Engineer: How does a binder grip a surface that mixes oily side chains with small polar and charged ones? It must cover the former without stranding the latter. Our site spans helix and strand residues of a stress-response A/B barrel domain-containing protein from Mesangiospermae.

The target is MGEFKHLVIVKFKADVVVEEILTGLEKLVAEIDAVKSYEWGQDLESQEMLTQGFTHAILMTFDKKEDYTLFLSHPKHAEFSGTFSTVIEKIVLLDFPATLVKPPPPPPPPPAAEVKAEV

The starting 93-residue minibinder is GKSKKKKKEPDTEEEKKEKEKIKKELKEMLSILEKLEKDESVKKNSDNYEFVLILIKNIKNLLKNIDETAIFIVGYQFYILTPSVKHFLKQLQ

Predicted complex (target, then binder):
């Protein structure tokens, strides 16, 4: 059961207030239940030869591709994407079902209080 | 060329062909949405009406700027817009 990933790698136009754009994306994601998780980062290692001039990565995770389709079709996404399109200089977009090779460790079990009382 | 000339590289012939295909599809979507904008049953539902207006605005802005916009940005806008329009039209049925 592989999650679906929406990976966006961007460079914003020079005169853009990037914080406003990213804040808008945070609000958008909060309003769309189909998004399982969302994260973004700015490249701090700034080796342009390796980054090819891209500055930011945005990663959204969905339980399945159908949830990504619901995200794309949401009116709030349509409104945001119109604005987003005007502020980016270049973009790479990768949409893929994830292949999980090394799963995270399982969470610790809950405290074992009152277990014997319930049998 | 150290100022704003970076965005003036001309499109290749292949890029021009791709933009013309996208323009054609955008105009078809726009025609459908502009009919829906005037449709009384759509106008009665404020959420549907507002969404039609958002889609029209996005398509018109893309068409207005498409020749001066890098093909990767045009492609991105088209890629996200097309399923949004198709999904919305399905829901109206």
């Amino acid at each position: 059961m592989g999650e679906f990933k929406h990976l966006v790698i961007v460079k914003f136009k020079a005169d853009v207030v990037v914080e406003e754009i990213l804040t808008g994306l945070e609000k958008l994601v909060a309003e769309i239940d189909a998004v399982k998780s969302y994260e973004w980062g700015q490249d701090l290692e700034s080796q342009e030869m390796l980054t090819q001039g891209f500055t930011h990565a945005i990663l959204m995770t969905f339980d399945k591709k159908e949830d990504y389709t619901l995200f794309l079709s949401h009116p709030k996404h349509a409104e945001f994407s119109g604005t987003f399109s005007t502020v980016i200089e270049k973009i790479v977009l990768l949409d893929f079902p994830a292949t999980l090779v090394k799963p995270p460790p399982p969470p610790p079990p809950p405290p074992a209080a009152e277990v014997k009382a319930e049998v | 060329g150290k100022s704003k000339k970076k965005k003036k590289e001309p499109d290749t012939e292949e890029e021009k062909k791709e933009k013309e295909k996208i323009k054609k599809e955008l105009k078809e979507m726009l025609s459908i949405l502009e009919k829906l904008e005037k449709d009384e049953s759509v106008k009665k539902n404020s959420d549907n009406y507002e969404f039609v207006l958002i889609l029209i605005k996005n398509i018109k802005n893309l068409l207005k700027n498409i020749d001066e916009t890098a093909i990767f940005i045009v492609g991105y806008q088209f890629y996200i817009l097309t399923p949004s329009v198709k999904h919305f039209l399905k829901q109206l049925q």

Analyst: Every structure and effect on binding here is computed rather than measured.

Engineer: The first trial makes I54Y and I80L. Binder Ile54, in helix 3, touches target Ala78 and Glu79; binder Ile80, in helix 4, touches target Leu72. Is predicted binding preserved, improved or reduced?

Analyst: Greatly reduced, with no reliable pose. Tyrosine may be too bulky there, but either replacement could be responsible. The start remains the working design.

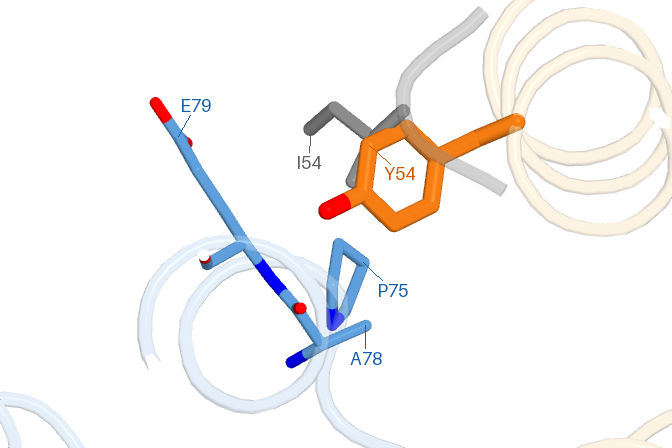
I54Y near target Pro75, Ala78 and Glu79, with the old side chain gray, the new orange and target residues blue. In every panel, a dashed line is a polar contact in that particular model; a bond that most other predictions lack is treated as absent in the text.

Engineer: Next come F51V, N58M, Y79F and S84Y. The old residues respectively touch target Pro75 and Ala78, hydrogen-bond to Ala78's backbone, meet Leu93 and Asp95, and graze Leu72 and Ser73. Is predicted binding poorer, as my colleague thinks?

Analyst: Yes, far poorer, and the placement is uncertain. Phenylalanine lacks the hydroxyl that bonds to target Asp95, one possible cause among several.

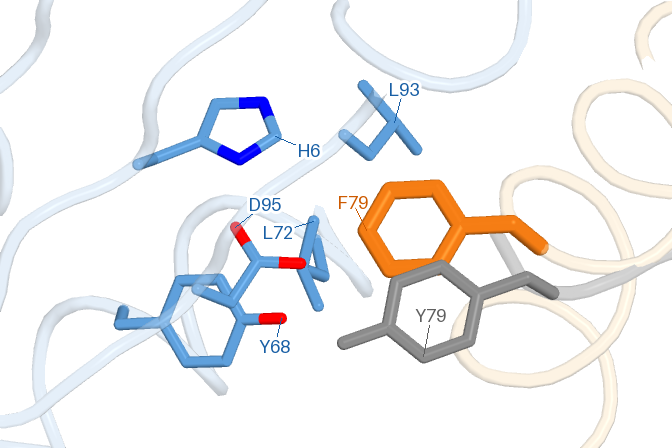
Y79F near target Tyr68, Leu93 and Asp95.

Engineer: Binder Lys6, in a loop, forms a salt bridge with target Glu89. Would you expect K6R to loosen the hold?

Analyst: No, the predicted hold is about the same. Arginine keeps the charge and the bridge, although binder Ile73 leaves target Lys90. Lysine stays.

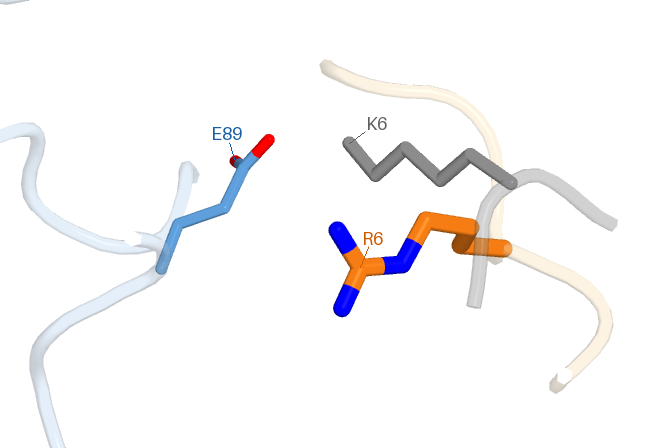
K6R near target Glu89.

Engineer: Binder Asn58 bonds to target Ala78's backbone, and binder Ile73 lies against target Ile88, Lys90 and Ile91. Tell me whether N58H with I73V gains or loses predicted affinity.

Analyst: It loses affinity in the prediction. Without a dependable pose, I cannot separate a lost hydrogen bond from thinner packing.

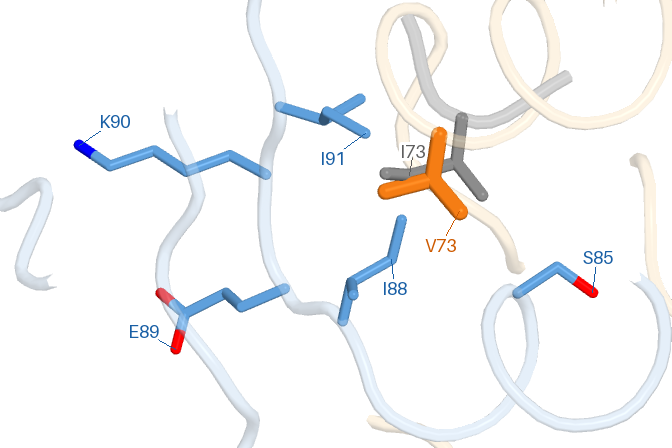
I73V near target Ile88, Lys90 and Ile91.

Engineer: K6G and N58G replace the binder's partners for target Glu89 and Ala78. Is modelled binding preserved, improved or reduced?

Analyst: Reduced, and no convincing pose emerges. Glycine offers neither side-chain interaction and may also destabilize the binder's helix 3.

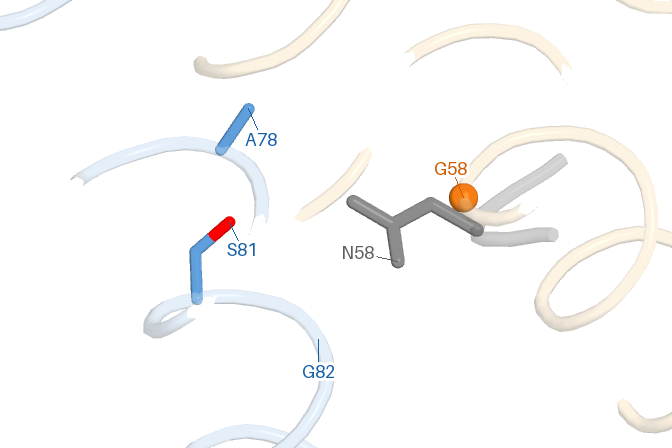
N58G near target Ala78, Ser81 and Gly82.

Engineer: I80V shortens the binder side chain resting on target Leu72. My colleague expects poorer binding; what is your opinion?

Analyst: Predicted binding is comparable. Valine meets target His77 instead, and binder Ile73 leaves target Lys90. A smaller beta-branched residue seems tolerated, but is not adopted.

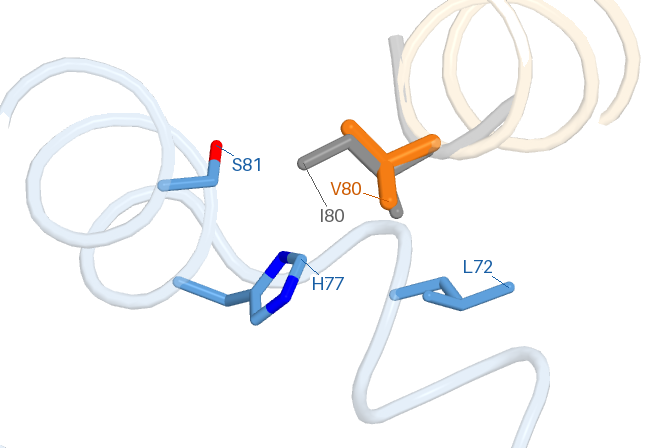
I80V near target Leu72, His77 and Ser81.

Engineer: Now take K6S, K60R, F72D and Y79R. Binder Lys6 pairs with target Glu89, while binder Lys60 has no steady partner. In the binder's helix 4, Phe72 grazes target Ile91, and Tyr79 meets target Leu93 and Asp95. Would you expect a looser hold?

Analyst: No, the predicted hold is much tighter, and this becomes the working design. Binder Asp72 touches target Ile91 and hydrogen-bonds to its backbone. Binder Arg79 lies along target Leu93 and forms a salt bridge with Asp95. Binder Ser6 and Arg60 make no lasting contact, and binder Phe51 and Ile73 release target Ala78 and Lys90, respectively. The new polar links to the target's strands plausibly explain the gain, though no replacement is isolated.

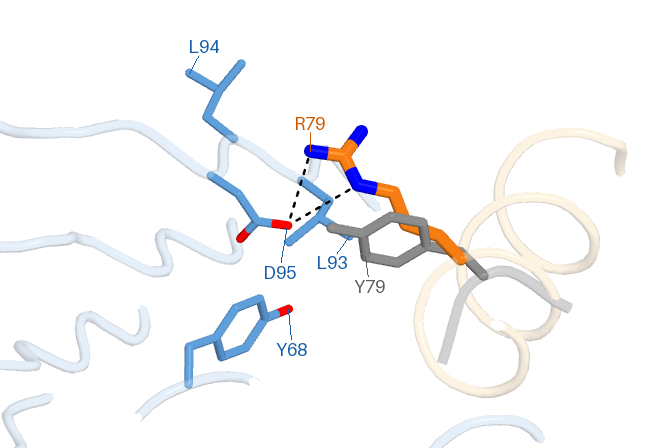
Y79R near target Tyr68, Leu93 and Asp95.

Engineer: Binder Asn58 bonds to target Ala78, and binder Tyr76 covers target Phe84 and Ile91. Does N58F with Y76N gain or lose computed affinity?

Analyst: It loses a great deal, leaving no trustworthy pose. Small, polar asparagine probably covers that oily patch poorly, though the added phenylalanine could also interfere.

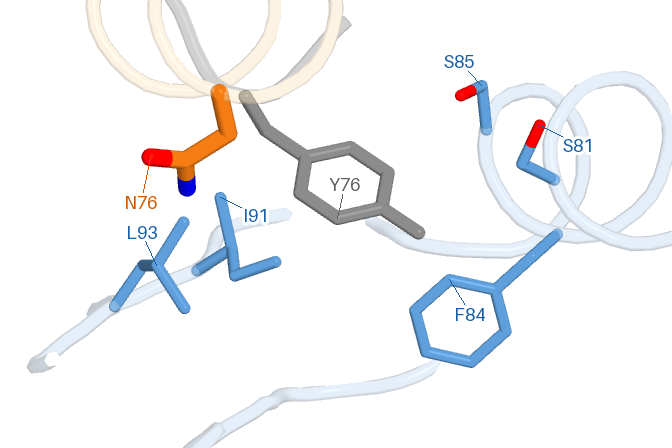
Y76N laid onto the earlier design's pose, near target Phe84, Ile91 and Leu93.

Engineer: Binder Lys4 sits in a loop without a steady target partner. Is predicted binding preserved, improved or reduced following K4F?

Analyst: Preserved. The ring finds no lasting partner either, so the working design stands.

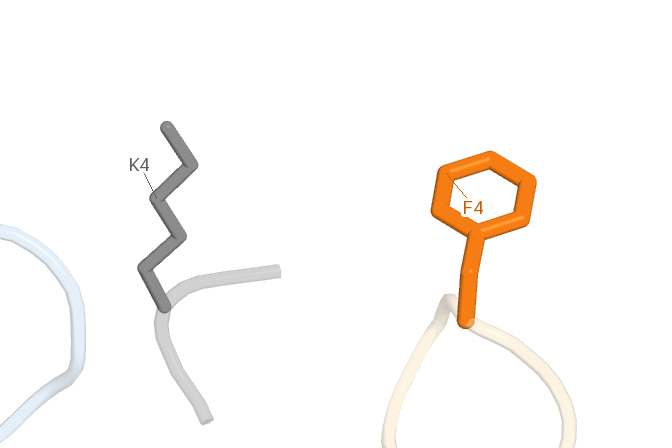
K4F, with the old binder laid onto the new pose and no target residue close enough to draw.

Engineer: My colleague expects K4Q, at that same unengaged position, to bind more poorly. Is that so?

Analyst: No, modelled binding is comparable. Glutamine also stays unengaged, suggesting this position lies outside the interface. Lysine remains.

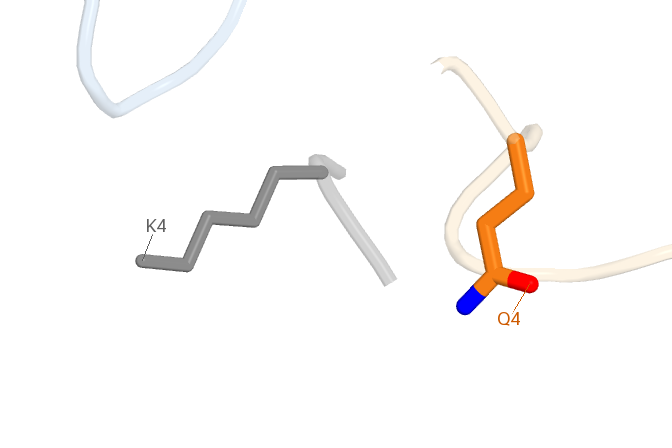
K4Q, with the old binder laid onto the new pose and no target residue near enough to show.

Engineer: Binder Arg79 meets target Leu93 and Asp95, and binder Ile80 now touches target Leu72 and His77. Would you expect R79G with I80L to loosen the hold?

Analyst: Yes, the predicted hold loosens sharply. Glycine keeps no steady contact, and leucine only brushes target Leu72, His77 and Ser81. Binder Tyr76 gains target Leu93, while binder His87 loses target Thr69. The missing salt bridge and poorer packing may both matter.

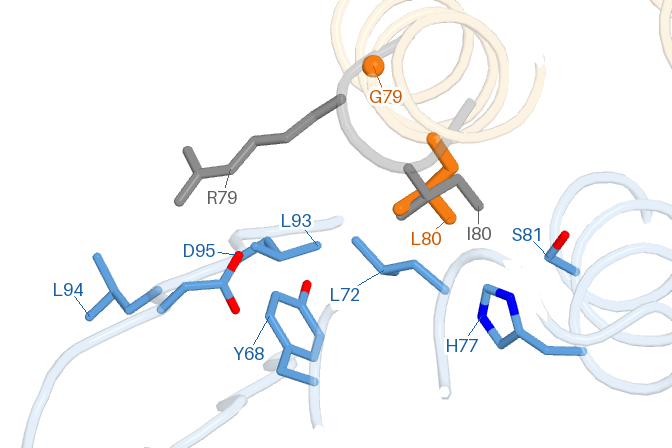
I80L and R79G near target Leu72, His77, Leu93 and Asp95.

Engineer: Consider K8H, D72Q, Y76T and Q77H. Binder Lys8 is unengaged; the other old residues respectively meet target Ile91, Phe84 with Ile91, and Ser85. Is predicted affinity gained or lost?

Analyst: Lost, by a wide margin. On the binder, His8 stays free, Gln72 lacks the backbone bond, Thr76 touches target Ile91 and Leu93 but not Phe84, and binder His77 keeps target Ser85. Losing both the bond and the aromatic cover is a likely explanation.

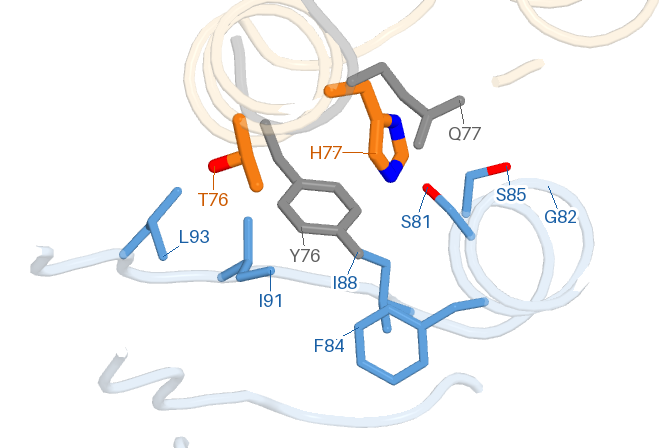
Y76T and Q77H near target Phe84, Ser85, Ile91 and Leu93.

Engineer: This trial combines G1D, F51H, I54L and Y76W. On the binder, Gly1 is free, Phe51 touches target Ser73 and Pro75, Ile54 touches target Ala78 and Glu79, and Tyr76 covers target Phe84 and Ile91. Is computed binding preserved, improved or reduced?

Analyst: Reduced. Aspartate grazes target Glu89, histidine keeps only target Pro75, leucine adds that proline, and tryptophan adds target Ser85 and Ile88. Binder His87 loses target Thr69. These mixed changes do not clearly explain the decline.

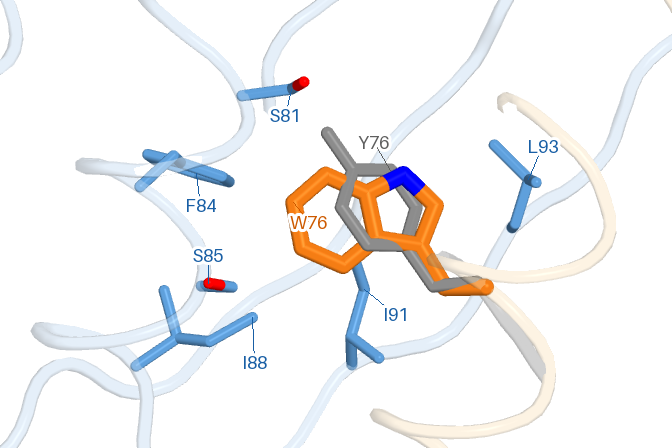
Y76W near target Phe84, Ser85, Ile88 and Ile91.

Engineer: Binder Pro83, in helix 4, rests on target Leu72. My colleague expects P83V to bind more poorly. Do you agree?

Analyst: No, it is predicted to bind more strongly and is carried forward. Valine reaches target Thr69 as well as Leu72. Binder Ile73, Tyr76 and Ser84 gain target Ser85, Ser81 and Ser73, respectively, while binder Ile54 loses target Ala78. Valine restores the backbone NH that proline lacks, which may help the helix seat itself.

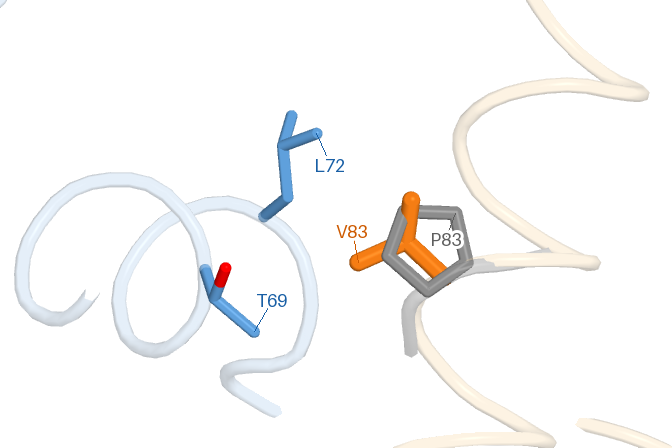
P83V near target Thr69 and Leu72.

Engineer: Binder Phe51 touches target Ser73 and Pro75, and binder His87 touches target Thr69 and Ser73. Would you expect F51W with H87E to loosen the hold?

Analyst: No, the modelled hold tightens, and both enter the working design. Tryptophan rests on target Pro75, and glutamate on target Ser73. Binder Glu50 gains a salt bridge with target Lys76, while binder Ile73 and Tyr76 add target Glu89 and Leu93. Binder Asn58 and Ser84 lose bonds to the target backbone at Ala78 and Leu72, and binder Val83 leaves target Thr69. The benefit may come from this resettling, and neither replacement can claim it alone.

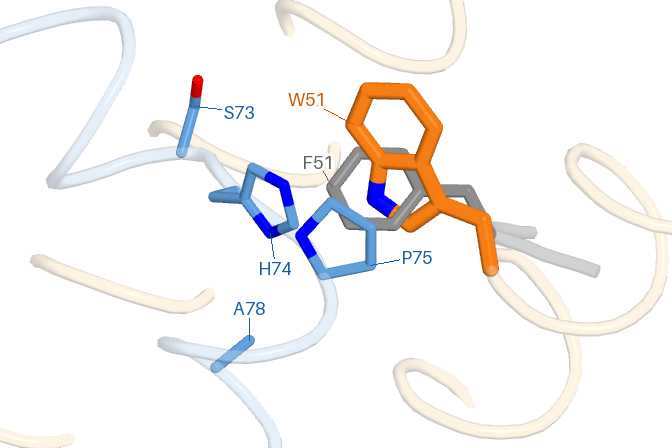
F51W near target Ser73, Pro75 and Ala78.

Engineer: Binder Gln77 now hydrogen-bonds to target Ser81's backbone and side chain, and touches Ser85. Does Q77L gain or lose predicted affinity?

Analyst: Neither, and glutamine stays. Leucine lies against both serines, perhaps offsetting the lost bonds with packing. Binder Glu87 gains target Thr69, while binder Glu50 and Ile73 release target Lys76 and Glu89.

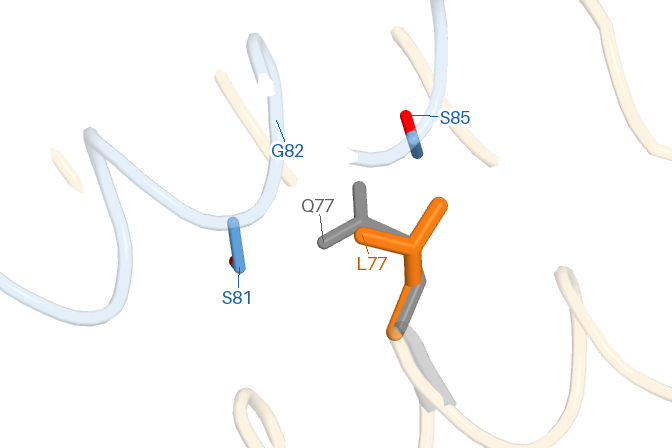
Q77L near target Ser81, Gly82 and Ser85.

Engineer: Take E50D, L55E, R79H and E87S. The old residues respectively pair with target Lys76, graze Ala78, bond to Tyr68 and Asp95, and touch Ser73. Is predicted binding preserved, improved or reduced?

Analyst: Reduced. Aspartate has no steady partner, glutamate touches target Ala78, and serine bonds to target Ser73. Histidine touches target Leu93 and hydrogen-bonds to Tyr68 and Asp95. Other contacts come and go, but both salt bridges vanish, and the new hydrogen bonds apparently fail to compensate.

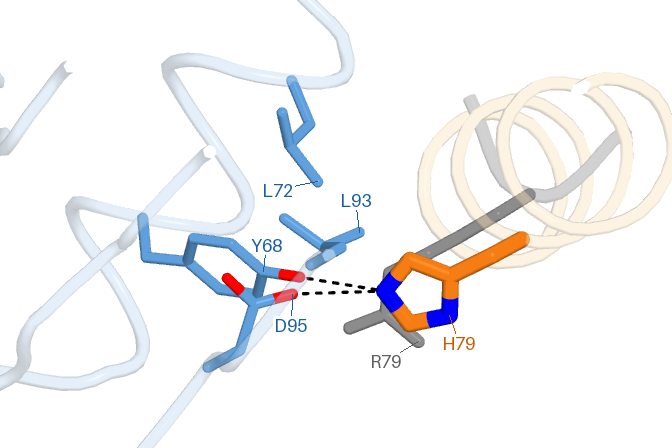
R79H near target Tyr68, Leu93 and Asp95.

Engineer: Which design is best overall?

Analyst: The one carrying K6S, F51W, K60R, F72D, Y79R, P83V and H87E. It is predicted to bind far better than the start, with a confidently modelled interface.

Its sequence is GKSKKSKKEPDTEEEKKEKEKIKKELKEMLSILEKLEKDESVKKNSDNYEWVLILIKNIRNLLKNIDETAIDIVGYQFRILTVSVKEFLKQLQ

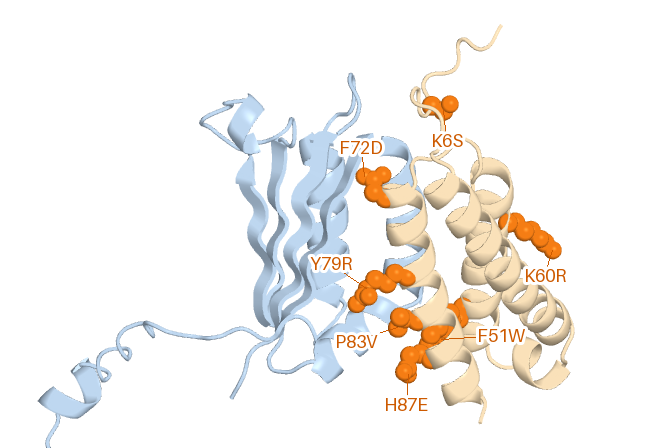
The final complex, with the target pale blue, the binder pale orange and side chains that differ from the start as orange spheres.

Engineer: What does this target want from a binder?

Analyst: The predictions favor a helix with nonpolar packing flanked by polar anchors. That means binder Tyr76 over target Phe84, Ile91 and Leu93, binder Ile73 beside target Ile88, isoleucine or valine at binder position 80, and valine rather than proline at 83. The apparent anchors are binder Asp72 on target Ile91's backbone and binder Arg79 opposite target Asp95. Binder Trp51 and Glu87 are favored as a pair, with binder Glu50 reaching target Lys76. Binder position 77 accepts glutamine or leucine, and loop position 4 seems indifferent.

The predictions disfavor combinations that replace binder Tyr76 or Ile54, remove Arg79, or put leucine at 80, although those replacements always come with others, so their individual costs remain uncertain.